Interviewer: The starting design is a nanobody against a YbgC/FadM family acyl-CoA thioesterase from Bacillales.

The target is: MGSGSVNLEIVVRSTEIDVNGHVNNAKYLEYLEWGREEWYERSGLAYETFLAMGIQTVTVNININYRKECRQGDRLLITTEAERAGSTSYVLKQVIVNQAGERCGDALVTCVAMDAQARTSRPLPEELRRHFPEQS

The nanobody is: QVQLVESGGGLVQPGGSLRLSCAASGSVSIILLMGWYRQAPGEQRESVASMVGGMEPTYADSVKGRFTISRDNAKNTVALQMNSLKPEDTAVYYCHAIADDSNEDKHYWGQGTQVTVSS

The predicted pose of the binder on its target:
């Protein structure tokens, strides 16, 4: 089956602004995390679903680019797309765009499926794998 | 590469209505923005309306209240409902999209569809 692409829209609040009037870099990672949570929800892979499978997903790498500053009152679109999957790992591609269509950031987020009890990596469950494009 | 195909242009009398639509196809990861530009003879291409995701649309001042843009993000389509058309709305209307391509914004344009408003 094809890739899953999921949107989350937020408004930057005053509590997210640093002393320079901009969203600090760590907050971008939180926005991305919220985007991934939405992706999991819409993919039928909420936390409880993974728990029932005995699986824990672990983020092992985030490669982020900071492109444009965000300010209080900006409306941001966070997109999350299933980029690719390996045997035990997968990559989600994320983009943050403001209301003017300007890219504020983008990231590749690498995750690993872990057997919760054995504490080792394991093959991706089909419930997760099916959201990723087929590899040629 | 994204391919944009427009439809819905034509000839209409002042005060009339037209609906333009545009479908995006091709292999792109994420389409960030879809919208419409127009270009009248001898003038530069100008933005008419655009949408980022499901956010509130942006409109040129000259069309506010008369034009309505809508998107179907699942089908990667965008439409422009043009009401109360005036002769100055006469132009070639181009579908526009911004997509993510290898961490860069890439702009795509349709072939254009003629809208003519005259008596």
């Amino acid at each position: 089956m094809g890739s899953g692409s999921v949107n989350l829209e937020i408004v930057v609040r005053s509590t997210e602004i640093d002393v320079n009037g901009h969203v600090n870099n760590a907050k971008y990672l939180e926005y991305l995390e919220w985007g991934r949570e939405e992706w999991y929800e819409r993919s039928g892979l909420a936390y409880e679903t993974f728990l029932a499978m005995g699986i824990q997903t672990v983020t092992v790498n985030i490669n982020i680019n900071y492109r444009k500053e965000c300010r209080q009152g900006d409306r941001l679109l966070i997109t999350t797309e299933a980029e690719r999957a390996g045997s035990t790992s997968y990559v989600l591609k994320q983009v943050i765009v403001n209301q003017a269509g300007e890219r504020c950031g983008d990231a590749l987020v690498t995750c690993v499926a872990m057997d919760a009890q054995a504490r080792t990596s394991r093959p991706l469950p089909e419930e997760l794998r099916r959201h990723f494009p087929e590899q040629s | 590469q994204v391919q944009l195909v427009e439809s819905g242009g034509g000839l209409v009398q002042p005060g009339g209505s037209l609906r333009l639509s545009c479908a995006a196809s091709g292999s792109v990861s994420i389409i960030l923005l879809m919208g419409w530009y127009r270009q009248a003879p001898g003038e530069q291409r100008e933005s008419v309306a655009s949408m980022v995701g499901g956010m509130e649309p942006t409109y040129a001042d000259s069309v506010k209240g008369r034009f309505t843009i809508s998107r179907d993000n699942a089908k990667n389509t965008v439409a422009l409902q043009m009401n109360s058309l005036k002769p100055e709305d006469t132009a070639v209307y181009y579908c526009h999209a911004i997509a993510d391509d290898s961490n860069e914004d890439k702009h795509y344009w349709g072939q254009g569809t003629q809208v003519t408003v005259s008596s």

How does it sit on the target?

Designer: It has no reliably predicted placement. All structures and outcomes here come from computation, and none from experiment. Residues are numbered sequentially along each chain, without an antibody scheme.

Interviewer: With that as the parent sequence, what does L32I+D105T do, in CDR1 and CDR3?

Designer: Neither old residue has a known partner. Computed binding goes down, and with the nanobody still unplaced, no contact explains why.

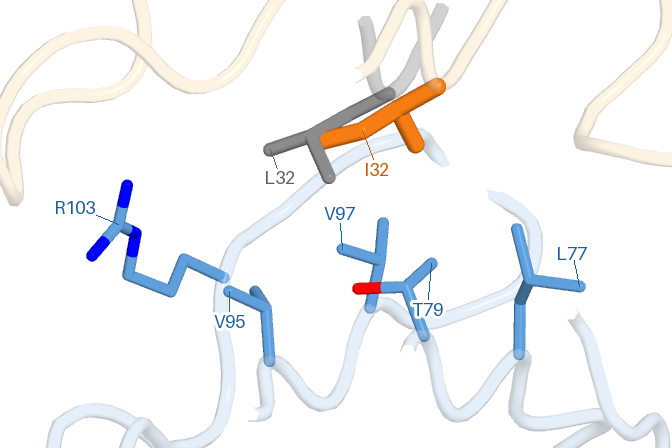
L32I near target V95 and V97, with the old side chain gray, the new one orange and target residues blue. Here and below, any dashes link polar atoms that lie close in one sampled model; the text follows the consensus of the predictions, so the two can differ.

Interviewer: And G54P+D100S, in CDR2 and CDR3?

Designer: The pair is computed to be unfavorable. Proline restricts the backbone and serine removes a charge, but there is no dependable pose in which to judge either.

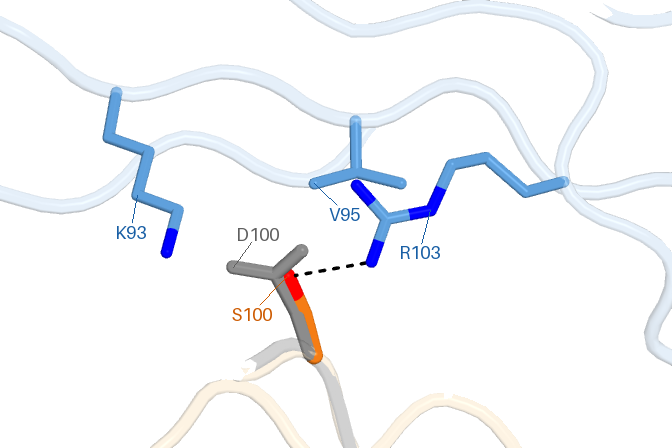
D100S with target K93, V95 and R103.

Interviewer: What about G53D+I98L, in the same loops?

Designer: Computed binding drops. This adds a charge and reshapes a hydrophobic side chain, and the placement stays uncertain.

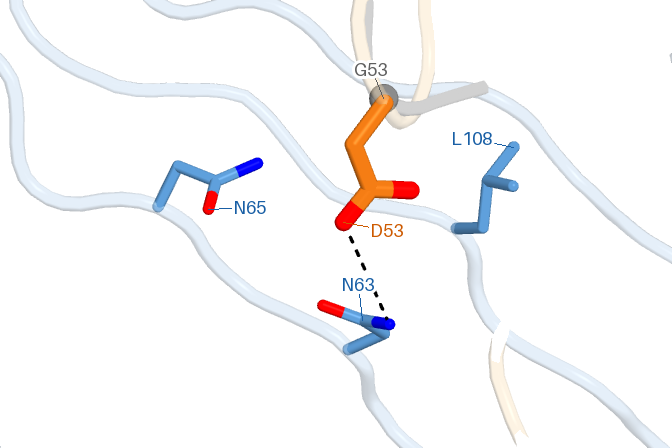
G53D near target N63, N65 and L108, with the old binder laid onto the new pose.

Interviewer: V52A alone, in CDR2?

Designer: Trimming the valine is computed to be unfavorable. Its bulk may be useful, though no trustworthy contacts show how.

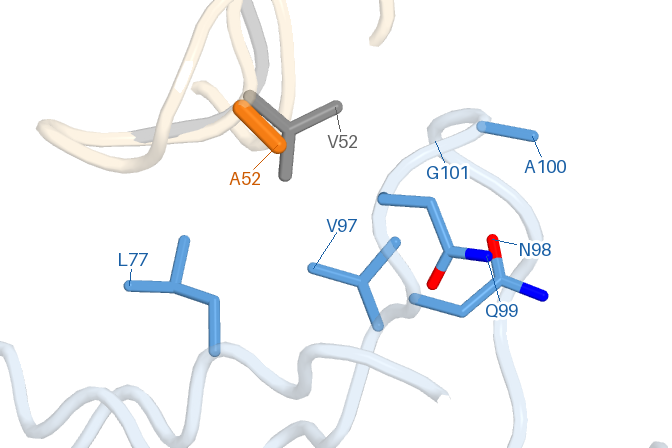
V52A with target L77, V97 and Q99.

Interviewer: How does N103T fare, in CDR3?

Designer: Computed binding falls, again without a settled pose to explain it. The starting design remains the parent sequence.

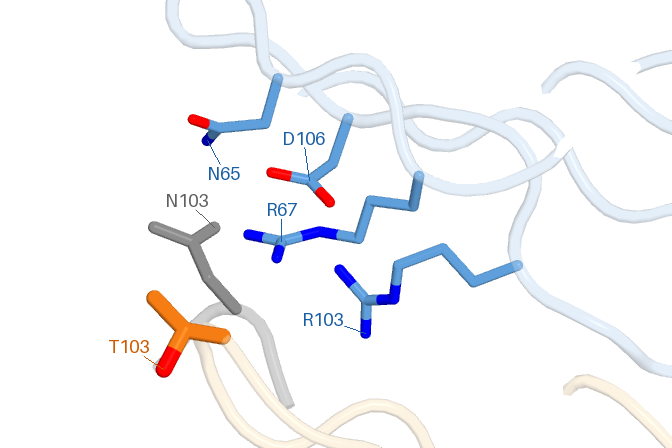
N103T with target N65, R67 and D106.

Interviewer: And I30N, in CDR1?

Designer: The isoleucine has no assignable contacts. Computed binding goes up, and I30N enters the parent sequence. The nanobody now has a defined placement, with N30 just brushing target E81. A polar amide plausibly suits that acidic neighbor better than a hydrophobic group, though so light a contact explains little.

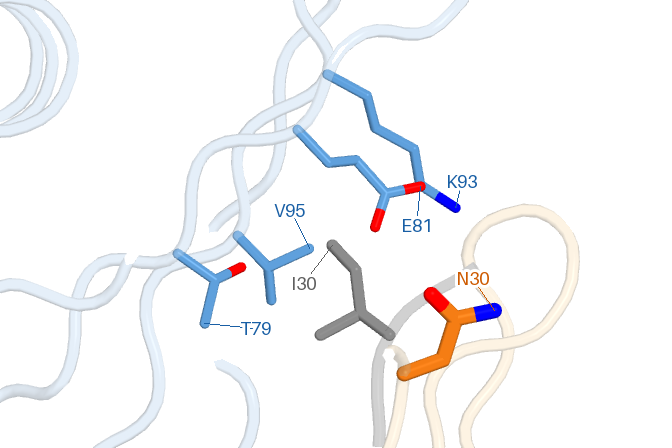
I30N with target T79, E81 and K93.

Interviewer: What happens with N30T+N103G?

Designer: Besides N30's light contact, binder N103 rests against target D106. Computed binding is about unchanged, so neither mutation is kept. T30 packs against target S5 and T79 and hydrogen-bonds to E81, the G103 backbone bonds to target R67, and binder L32 gains target V95. These gains may simply offset the lost packing.

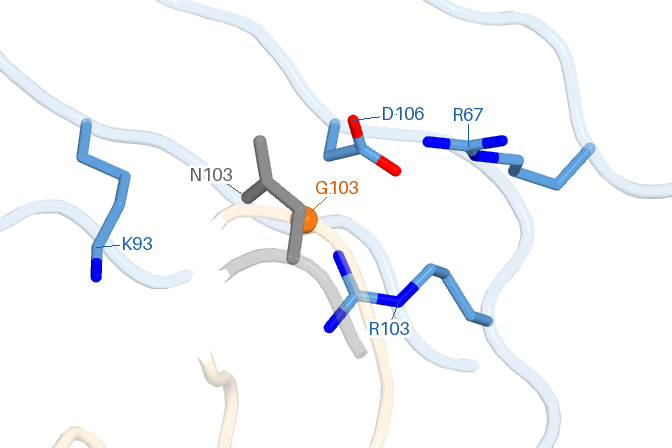
N103G with target R67, K93 and D106.

Interviewer: What about L32Y+N103R?

Designer: Binder L32 lies against target V97, and N103 against target D106. Computed binding goes up sharply, and both mutations join the parent sequence. Y32 keeps the V97 contact. Binder R103 forms a salt bridge with target D106, packs along D106, A107 and L108, and hydrogen-bonds to the N63 side chain and the N63 and D106 backbones. Its own backbone bonds to target R67, and that of binder E104 to the target's R103. Arginine's reach and multiple hydrogen-bond donors probably suit this site, but the credit belongs to the pair.

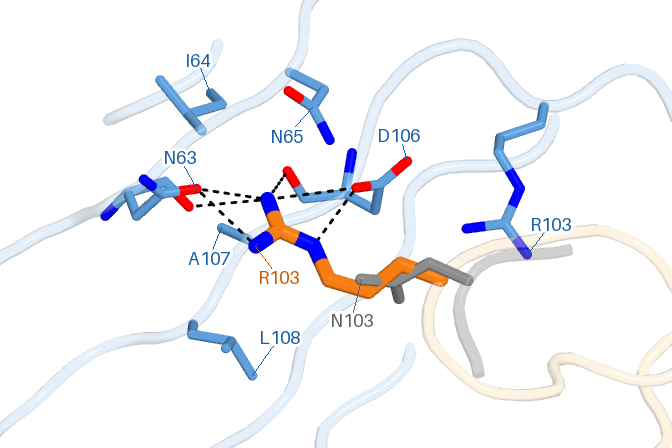
N103R with target N63, D106, A107 and L108.

Interviewer: And N30R+M55Y?

Designer: N30 grazes target E81, while M55, in CDR2, nestles among target E9, R75, L76, L77 and Q99. This design is computed to be strongly unfavorable. R30 brings its positive charge close to target K93. Y55 bonds to the backbones of target I10 and L76 but gives up L77 and Q99. Repulsion, the poorer fit of a rigid ring, or both could be responsible.

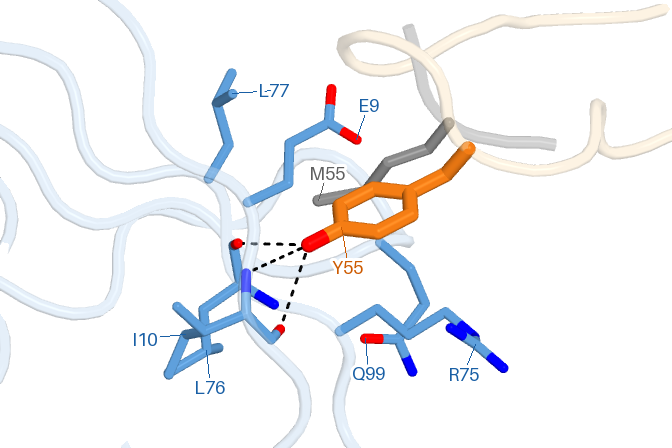
M55Y with target E9, I10, L76 and L77.

Interviewer: What does L33T+G53M do?

Designer: L33, in CDR1, only skims target G101, as G53 does target E9 and L77. Computed binding falls steeply, and the placement becomes unreliable. Perhaps methionine lacks room, or the leucine supports the loop's shape.

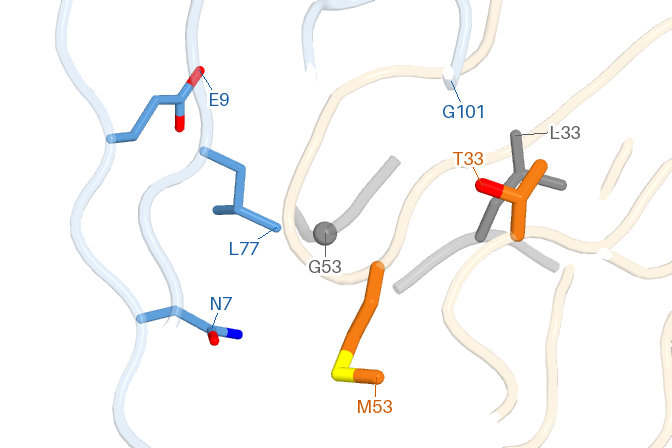
G53M and L33T with target E9, L77 and G101.

Interviewer: How about R103A+D105E?

Designer: Binder R103 holds its network around target N63 and D106, and binder D105 forms a salt bridge with target R103. Computed binding goes far down, and no dependable pose remains. Alanine cannot replace arginine's side-chain bonds, a likely cause, although the longer acid at 105 may also contribute.

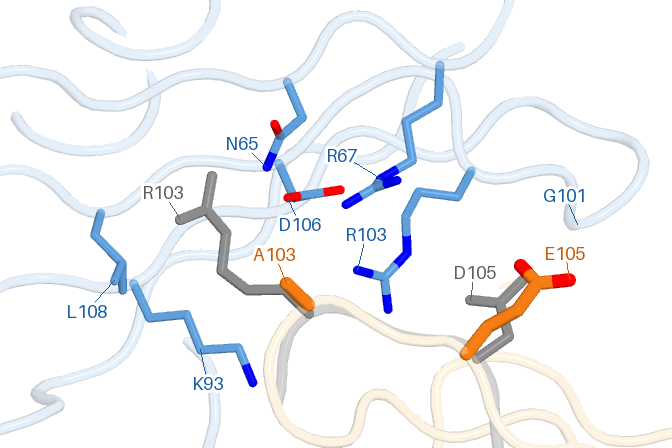
R103A and D105E with target R67, R103 and D106.

Interviewer: And I98V+E104S, both in CDR3?

Designer: I98 lightly touches target G101, and the E104 backbone bonds to target R103. Computed binding holds roughly level, so the parent sequence stays. V98 has no consistent contact, S104 keeps the backbone bond, and binder S29 gains a hydrogen bond to target E81. A backbone bond needs no particular side chain, which may explain the tolerance.

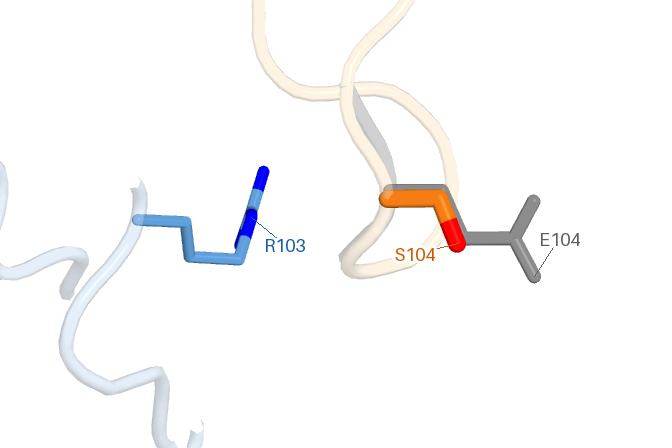
E104S beside target R103.

Interviewer: What about V52L+E104T?

Designer: V52 sits against target L77, and E104 makes that same backbone bond. The combination is computed to be very unfavorable. T104 retains the bond, and L52 reaches target V97 and N98 as well as L77, but binder M55 loses target L77 and Q99. The larger leucine may displace the methionine, though a cost from threonine cannot be excluded.

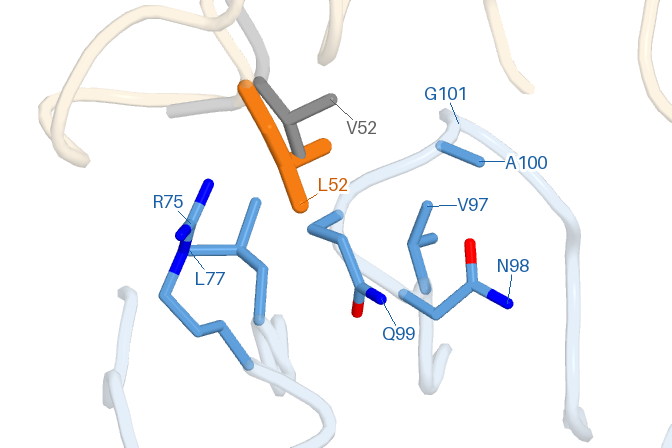
V52L with target L77, V97, N98 and Q99.

Interviewer: And S29T+G54T?

Designer: S29, in CDR1, brushes target G4, S5 and E81, and the G54 backbone bonds to target E9. The pair is computed to be favorable and is carried into the parent sequence. T54 keeps the backbone bond and adds a side-chain hydrogen bond to E9. T29 remains peripheral, but binder N30 now packs against target S5 and T79 and bonds to T79. Either the added hydroxyl or a better seated CDR1 could explain the gain.

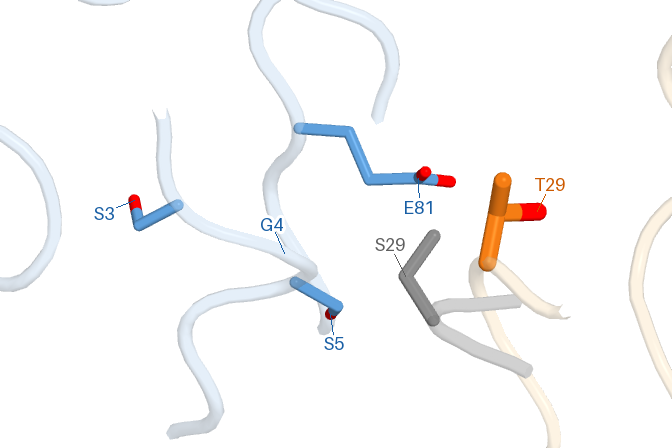
S29T with target G4, S5 and E81.

Interviewer: How does T29V+R103K fare?

Designer: T29 skims target S5 and E81, while binder R103 spans target N63 and D106 through L108. Computed binding drops a long way. Neither new residue holds a steady contact. Binder Y32 gains a bond to target R103, but binder N30, D100 and E104 lose target S5, V95 and R67, respectively. Lysine keeps the charge without arginine's flat, branched donor group, so charge alone may be insufficient, although T29V clouds that reading.

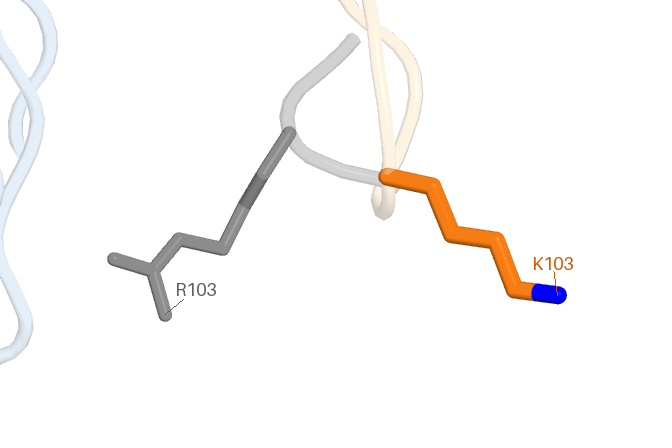
R103K, with the old binder laid onto the new pose and no target residue close enough to draw.

Interviewer: What about Y32L+D100R?

Designer: Y32 rests on target V97. Binder D100 forms salt bridges with target K93 and R103 and packs against V95, while lying near the like-charged E81. The design is computed to be highly unfavorable, and its placement is no longer clear. Reversing the charge beside those basic residues is a plausible cause, but the tyrosine is removed too.

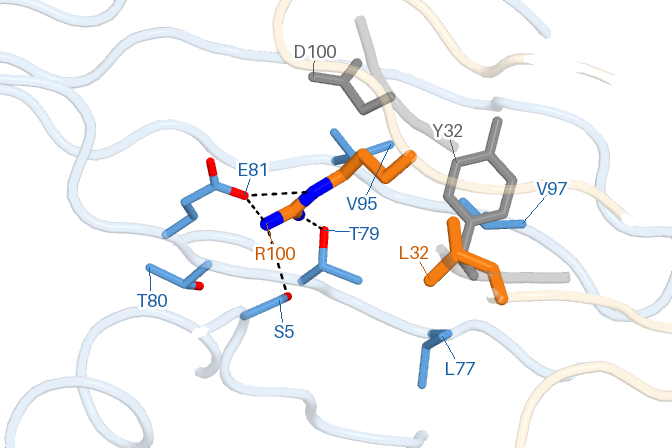
D100R and Y32L with target E81, V95 and V97.

Interviewer: And Y32F+R103Y?

Designer: Y32 again starts on target V97, and binder R103 in its network around target D106. Computed binding goes down. F32 keeps V97, whereas Y103 bonds to target E83 and packs against K93 and L108. The bonds to target N63 and D106 disappear, as does binder E104's salt bridge to target R67. The new contacts probably fail to repay those losses, and the missing hydroxyl at 32 may matter too.

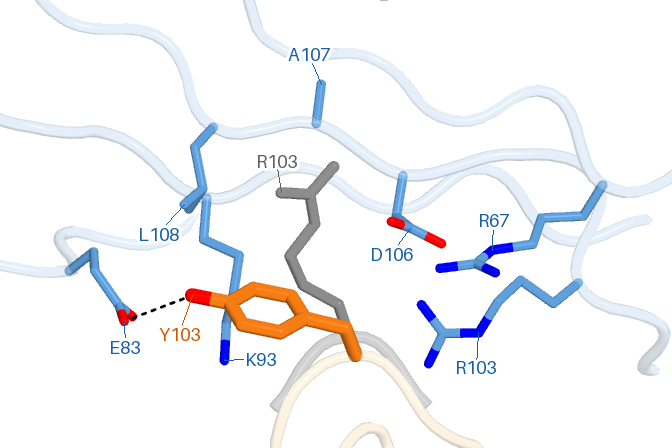
R103Y with target E83, K93, D106 and L108.

Interviewer: What does T29R+D100W do?

Designer: T29 is at the fringe by target S5 and E81, and D100 pairs with target K93 and R103. Computed binding goes down sharply, despite many new contacts. R29 forms a salt bridge with target E81 and bonds to the S3 and A82 backbones, while W100 spreads over target K93, V95, R103 and D106. However, D100's salt bridges vanish, binder N30 loses its packing on target S5 and T79, and binder R103 loses its bond to the target N63 backbone. Added bulk seems a poor trade for those interactions.

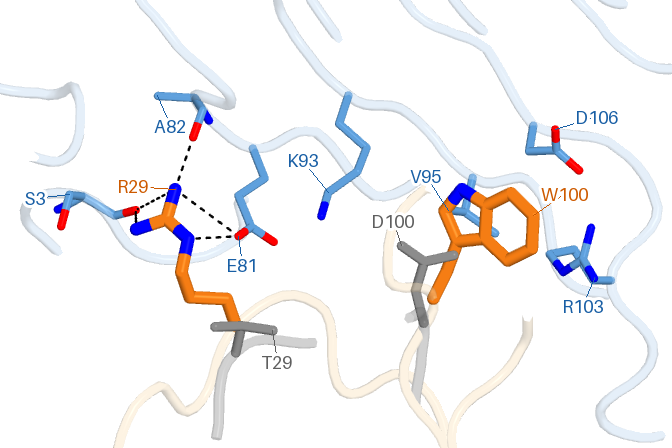
D100W and T29R with target E81, K93, V95 and R103.

Interviewer: Which design comes out best overall?

Designer: The one carrying S29T+I30N+L32Y+G54T+N103R. Its computed binding is far above the start's, and its interface is confidently predicted.

Its sequence is: QVQLVESGGGLVQPGGSLRLSCAASGSVTNIYLMGWYRQAPGEQRESVASMVGTMEPTYADSVKGRFTISRDNAKNTVALQMNSLKPEDTAVYYCHAIADDSREDKHYWGQGTQVTVSS

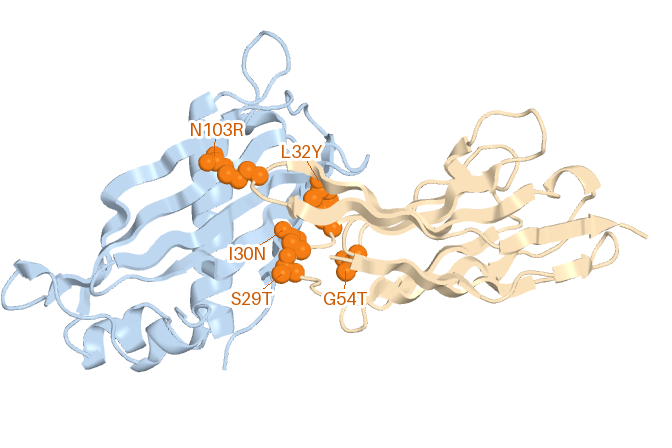
The whole final complex, with the target pale blue, the binder pale orange and side chains that differ from the start as orange spheres.

Interviewer: So what does this target want from a binder?

Designer: The predictions favor a CDR3 that matches the mixed charges on the target's strands and nearby loops. That means arginine at binder 103, reaching target N63 and D106, and acids at 100, 104 and 105 facing target K93, R67 and R103. Of those acids, 104 looks the most negotiable, since a design with serine there holds level.

In CDR2, they favor valine at 52 and flexible methionine at 55 around target L77 and Q99, with threonine at 54 bonding to target E9. In CDR1, they favor a small polar residue at 30, by target T79 and E81, and tyrosine at 32 against target V97. Only I30N is isolated as a gain, and the other gains come in pairs.

They disfavor replacing binder R103, even with lysine, putting positive charge at 30 or 100, and adding bulk at 52, 53, 55 or 100, though each warning rests on paired mutations. Extra contacts do not raise computed binding here when they come at the expense of well-matched salt bridges and packing.